Student: A phenylalanine sits one helical turn from a glutamate on our target, a VapC family toxin from a Diapherotrites archaeon.

The target sequence is MTCLESDFLIALMHKDAEAVQKFLNLEKGSLPLCITPITAAELFHGAFKSKNPSELEKVESVLSALGFLYFDFLSAKYCGSIMAFLDKAGHIGDLDTLTGAICARYGETLVTKNIKHFSKIKNLKIETW

The starting nanobody is QVQLVESGGGSVQAGGSLRLSCAASGYRRNPRSMAWFRQAPGKGDERVAVIVPMFGITNYADSVKGRFTISQDNAKNTVYLQMNSLKPEDTALYYCASKSPLRRGEYEINWGQGTQVTVSS

In silico complex, binder last:
Amino acid sequence: MTCLESDFLIALMHKDAEAVQKFLNLEKGSLPLCITPITAAELFHGAFKSKNPSELEKVESVLSALGFLYFDFLSAKYCGSIMAFLDKAGHIGDLDTLTGAICARYGETLVTKNIKHFSKIKNLKIETW
Amino acid sequence: QVQLVESGGGSVQAGGSLRLSCAASGYRRNPRSMAWFRQAPGKGDERVAVIVPMFGITNYADSVKGRFTISQDNAKNTVYLQMNSLKPEDTALYYCASKSPLRRGEYEINWGQGTQVTVSS
């Protein structure tokens, strides 16, 4: 599967030309597209912060069209391992750590522009746009 | 069960216009994408247009850019293909397809039966 990070989804919702082209290339492919619960929570946070009911409907529409990578027991173990490593290599924030841990646990590629943070996570495959 | 039904095909002279419709029913979840394909006699399938409803994204094959427009009416569960400046080489069976989400990011592809478009010189 290919996992879509919040920054990519936000860029798509704004019809950023580079994000649109990346998505169209992914859509041609056979791999399922998915998100993490962290990405879902970040989109919902933005929608509720806007206090605009149409933003909430947009987020729900996007989420209904994508697969979901759940935070399971192995995700928690991966997250703990990554956090212990980052104590030495430099922290990237709890939400990014959780997102990266889920993707790494499932062996999925993460689409993001935040290479600085996510490149610190061992065995995480990253594609940018 | 998802069903896709095309309409609006027919015969037209070169330079003319047609509007195809693809009426959909039976979705469990909103489709991720919908597309128009065509199959000309003796040729393979070509995806001429795609729409991604959740982002409002559209894309076109180079062969039809500037002449064809894909659109949707959410209230009617219908996707349209407006075909302008038609050429004899646009003669084909036109059919719609949708990618509907299943589980774990998987999807199924649903196909319509198609509607014939014939463009005479």

How do they meet?

Tutor: All structures and binding effects here are computed, not measured. Numbering runs sequentially along each chain. That pair is target Phe23 and Glu27. The binder's CDR2 covers the hydrophobic patch around the former, while CDR1 and CDR3 reach the latter. Each trial mutates the parent, the best binder so far.

Student: Would Arg32→Phe + Phe55→Val + Gly56→Tyr + Asn59→Met help or hurt?

Tutor: Hurt badly, the prediction says. No reliable pose emerges. In the parent, Arg32 forms a salt bridge with target Glu27, and Phe55 covers target Leu12, Met13, Phe23 and Val62. Removing the charge or shrinking that cover could matter, but no mutation is isolated.

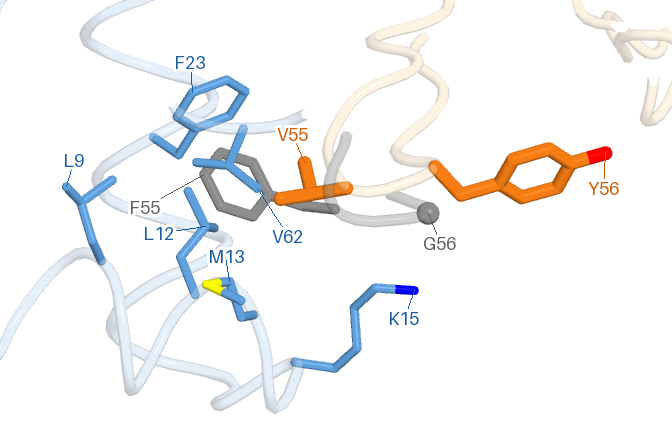
Phe55→Val and Gly56→Tyr near target Leu12, Met13, Lys15 and Phe23, with old side chains gray, new ones orange and target residues blue. Only one of the repeated predictions is pictured each time, with dashes for its possible hydrogen bonds; the text goes by what most predictions agree on, which may be fewer bonds.

Student: What is the impact of Ser33→Tyr + Val52→Gly?

Tutor: Predicted binding falls sharply, again without a trustworthy pose. Ser33 in CDR1 hydrogen-bonds to target Glu27, and Val52 in CDR2 rests on target Phe23. Tyrosine may crowd the first spot, while glycine offers the second no side chain.

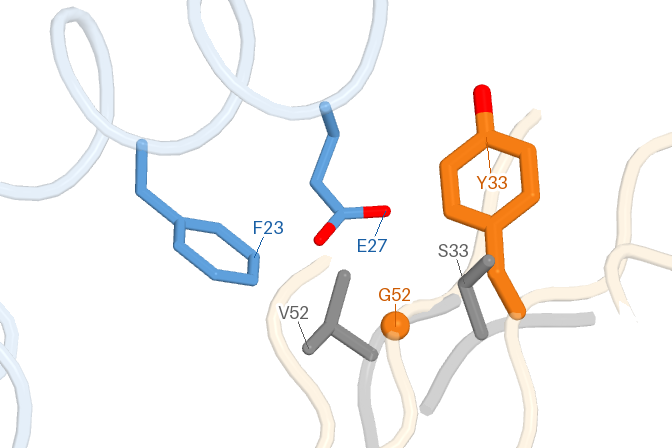
Ser33→Tyr and Val52→Gly beside target Phe23 and Glu27.

Student: Is Arg32→Trp + Lys99→Arg + Gly105→Asn + Ile109→Val bad news?

Tutor: Neither good nor bad, as modelled. The salt bridges to target Glu27 disappear, but Trp32 lies against target Phe23, Glu27 and Leu33, and Arg99 and Asn105 bond to target backbone. Val109 makes no lasting contact. Gains may offset losses.

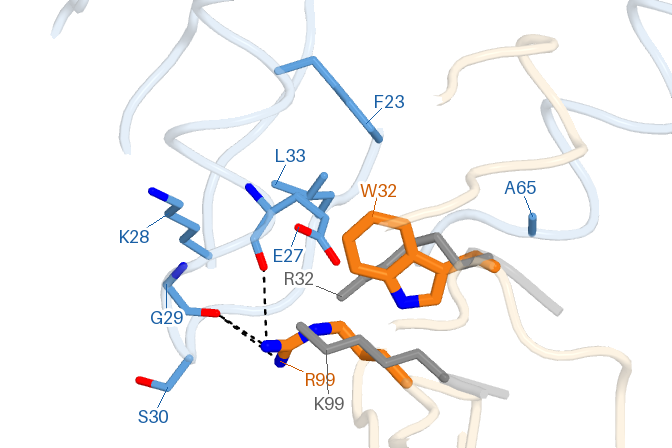
Arg32→Trp and Lys99→Arg around target Phe23, Glu27, Gly29 and Leu33.

Student: Does Asn30→Pro help or hurt?

Tutor: Neither, really, in the prediction. This CDR1 asparagine only grazes target Ser61 and Ser64, so proline, which makes no consistent contact, has little to lose.

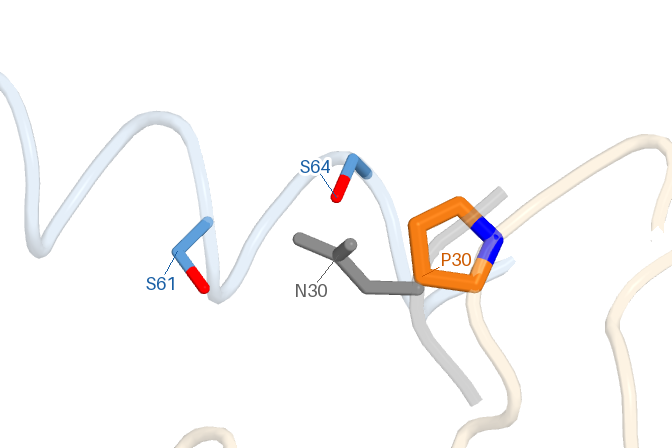
Asn30→Pro near target Ser61 and Ser64.

Student: How does Arg103→Tyr affect binding?

Tutor: Predicted strength is essentially unaffected. Neither side chain at this CDR3 position engages the target steadily.

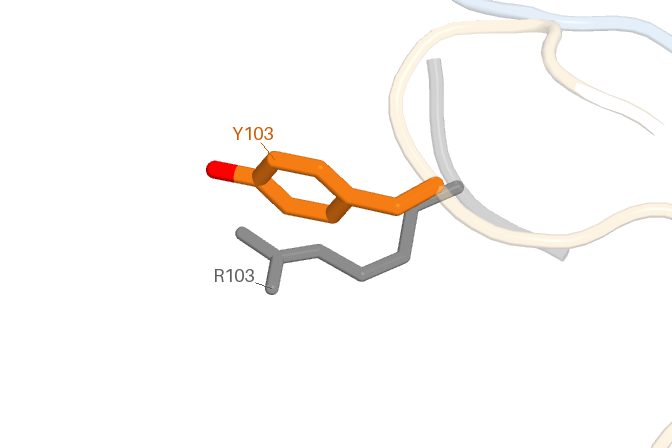
Arg103→Tyr, with no target residue close enough to draw.

Student: Is Arg32→Tyr + Pro101→Val bad news?

Tutor: No, it is predicted good news, and this becomes the parent. Tyr32 gives up the salt bridge but lies against target Glu27 and Leu33. In CDR3, Val101 meets target Gly67 where proline met Ala65, and binder Tyr107 gains contact with target Leu31. Either mutation could be responsible.

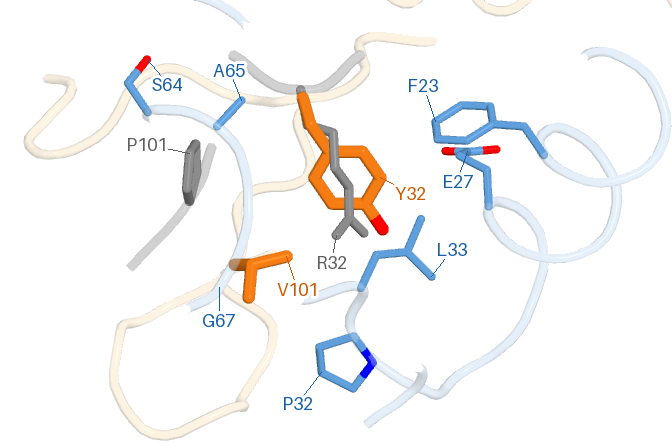
Arg32→Tyr and Pro101→Val near target Glu27, Leu33, Ala65 and Gly67.

Student: Would Ser33→Pro help or hurt?

Tutor: It is expected to hurt. Proline still touches target Glu27 but cannot donate a hydrogen bond, and binder Arg29 and Met54 lose hold of target Leu66. Serine's small hydroxyl probably helps seat the loop.

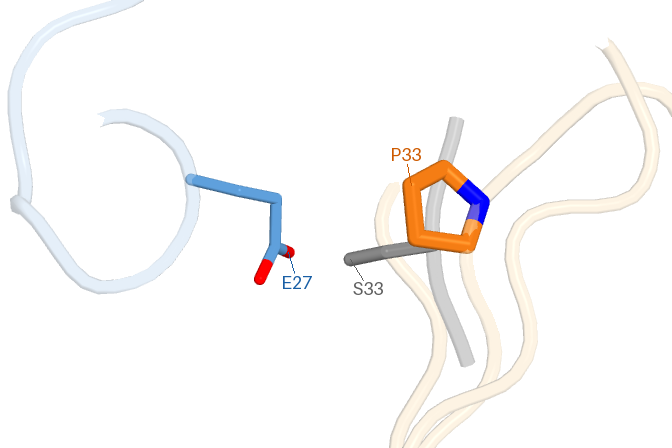
Ser33→Pro beside target Glu27.

Student: What is the impact of Arg29→Trp + Val52→Asp?

Tutor: Computed binding drops steeply, leaving no dependable pose. The parent's Arg29, in CDR1, bonds to the backbone of target Ser64 and Leu66. Tryptophan may be unable to copy that, and aspartate against target Phe23 would bury a charge.

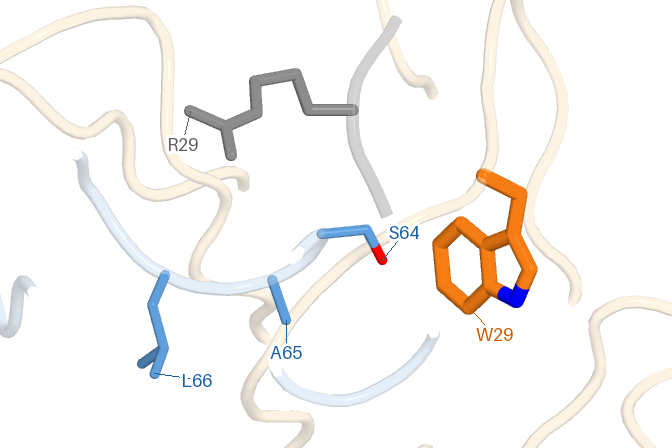
Arg29→Trp laid onto the parent's pose, near target Ser64, Ala65 and Leu66.

Student: Is Ile57→Val bad news?

Tutor: Neither good nor bad, by prediction. The shorter CDR2 side chain still reaches target Val20 and Leu24. The pose shifts, trading hydrogen bonds from CDR1 for new ones from CDR3, which may balance out.

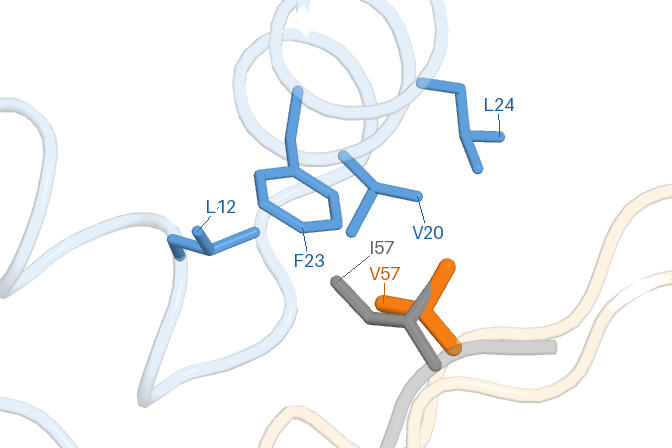
Ile57→Val near target Val20 and Leu24.

Student: Does Tyr32→Lys + Glu106→His help or hurt?

Tutor: It hurts in the model. Lys32 leaves target Glu27 and Leu33 and merely brushes Ala65, so positive charge does not restore the salt bridge. Binder position 106 hardly engages either way, making lost CDR1 packing the likelier cause.

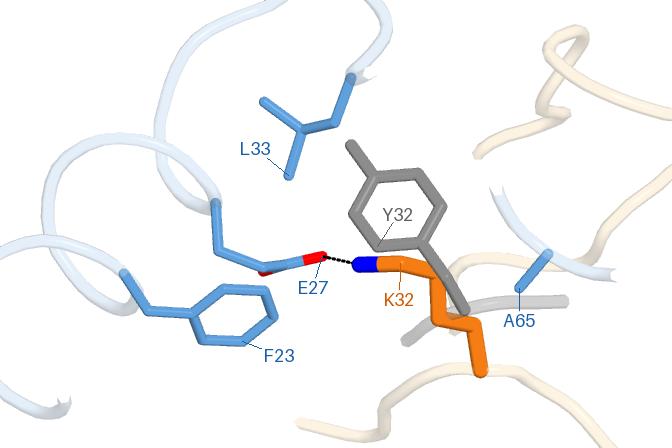
Tyr32→Lys near target Glu27, Leu33 and Ala65.

Student: How does Lys99→Tyr + Arg103→Pro affect binding?

Tutor: Predicted strength decreases. Lys99 in CDR3 holds target Glu27 by both its charge and its backbone. Tyrosine does neither, and binder Ser33 also lets go. Position 103 stays peripheral, though proline could alter the loop.

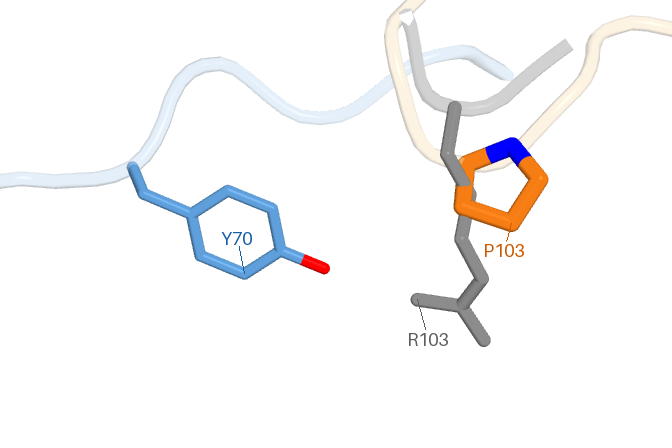
Arg103→Pro near target Tyr70.

Student: Is Tyr32→Ile bad news?

Tutor: No, the predicted gain is large, and this is the new parent. Isoleucine keeps target Leu33 and swaps Glu27 for Phe23. A compact, branched hydrocarbon seems to fit this nonpolar corner better than a phenol ring.

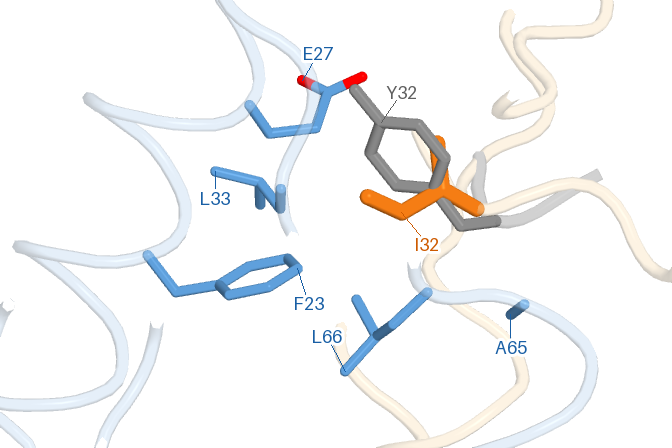
Tyr32→Ile among target Phe23, Glu27 and Leu33.

Student: Would Val52→Met + Met54→Ala + Phe55→Leu + Gly105→Asn help or hurt?

Tutor: Help, according to the prediction, so all are carried forward. Met52 stays on target Phe23, while Ala54 and Leu55 leave it. Ala54 meets target Ser61 and Val62. Leu55 keeps target Leu12, Met13 and Val62, adds Lys58, and bonds through its backbone to Lys15. Asn105 only skims the surface. Smaller CDR2 side chains may allow closer seating, since binder Asn30 now bonds to target Ser61, but the credit is shared.

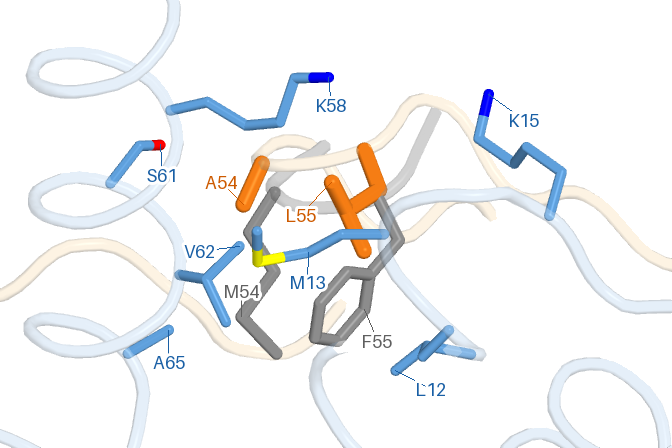
Phe55→Leu and Met54→Ala near target Leu12, Met13, Ser61 and Val62.

Student: What is the impact of Asn30→Tyr + Ser33→Asn + Ala54→Val + Tyr107→Phe?

Tutor: Predicted binding weakens greatly. Tyr30 loses the hydrogen bonds to target Ser61, and Phe107 in CDR3, lacking a hydroxyl, loses the one to target Leu33's backbone. Asn33 and Val54 keep their partners, but binder Lys99's salt bridge breaks. The lost polar contacts plausibly add up.

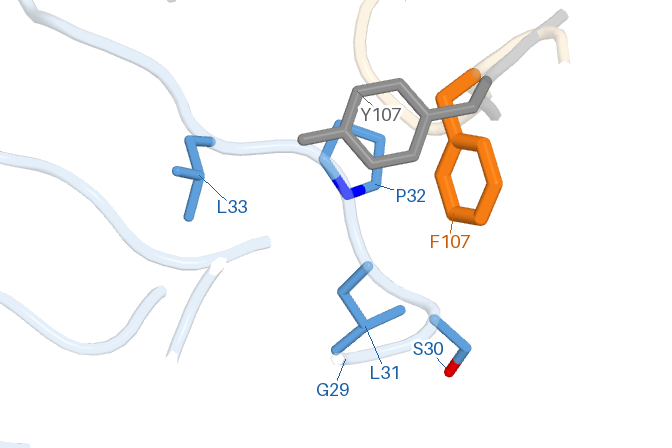
Tyr107→Phe beside target Ser30, Leu31, Pro32 and Leu33.

Student: Is Ile32→Ser + Met52→Phe + Val101→Pro + Tyr107→Pro bad news?

Tutor: Yes, very bad in the model. The pose moves, Ser32 leaves target Phe23 for Ala65, and Pro107 abandons the target's Ser30–Leu33 loop. Phe52 still touches target Phe23, and Pro101 lies on target Ala65 and Leu66, apparently without compensating.

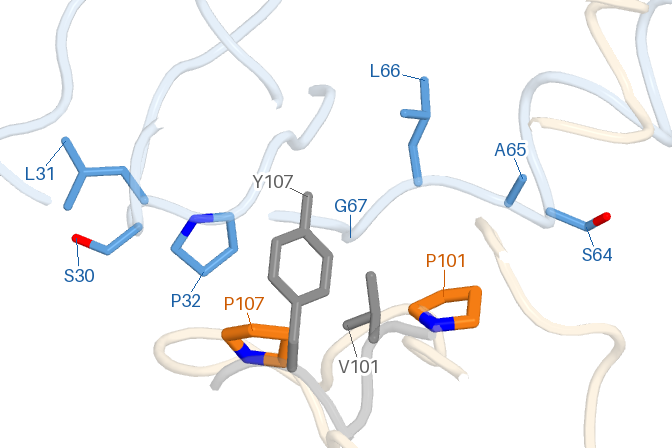
Val101→Pro and Tyr107→Pro near target Ser30, Pro32, Ala65 and Leu66.

Student: Does Ile57→Phe help or hurt?

Tutor: The prediction is that it hurts. The ring keeps target Leu12 and Val20 but loses Lys15 and Leu24, and binder Leu55's backbone bond to target Lys15 goes too. Since valine was tolerated earlier, this spot seems to prefer branched aliphatic shapes.

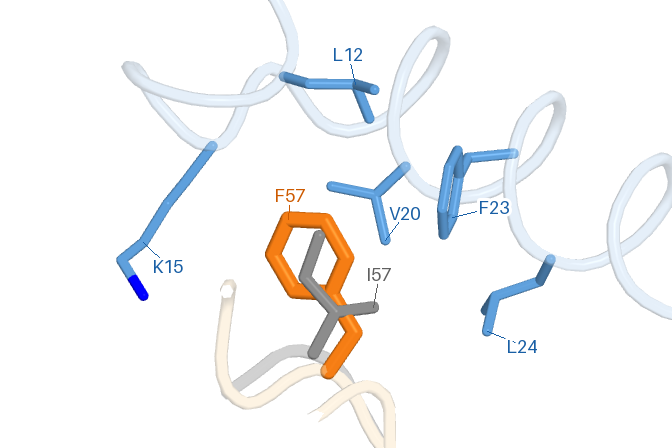
Ile57→Phe among target Leu12, Lys15, Val20 and Leu24.

Student: Which design is best overall?

Tutor: The one carrying Arg32→Ile + Val52→Met + Met54→Ala + Phe55→Leu + Pro101→Val + Gly105→Asn. Its modelled interface is confident, and its predicted binding far exceeds the start's.

Its sequence is QVQLVESGGGSVQAGGSLRLSCAASGYRRNPISMAWFRQAPGKGDERVAVIMPALGITNYADSVKGRFTISQDNAKNTVYLQMNSLKPEDTALYYCASKSVLRRNEYEINWGQGTQVTVSS

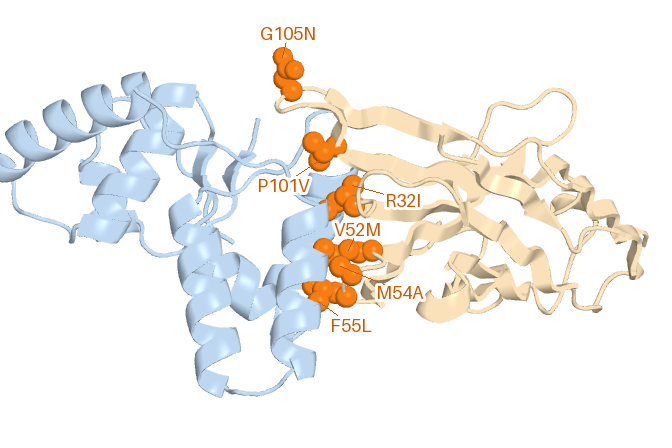
The final complex, with target pale blue, binder pale orange and side chains differing from the start as orange spheres.

Student: What does this target want from a binder?

Tutor: The predictions favor moderate-sized nonpolar side chains on its helices: binder Ile32 and Met52 on target Phe23, Leu55 on target Leu12, Met13 and Val62, and Ile57 on target Val20 and Leu24, with a small Ala54 alongside.

Around that core, they favor polar partners. Binder Ser33, Lys99 and framework Arg47 hold target Glu27, while Asn30 bonds to target Ser61, and Arg29 and Tyr107 to target backbone. In CDR3, Val101 packs near target Leu66, and Arg104 pairs with target Glu108.

The clearest things to avoid are proline at binder position 33 and phenylalanine at 57. On weaker evidence from combined mutations, the predictions also disfavor lysine or serine at 32, glycine or aspartate at 52, and stripping the hydrogen-bonding groups around the core.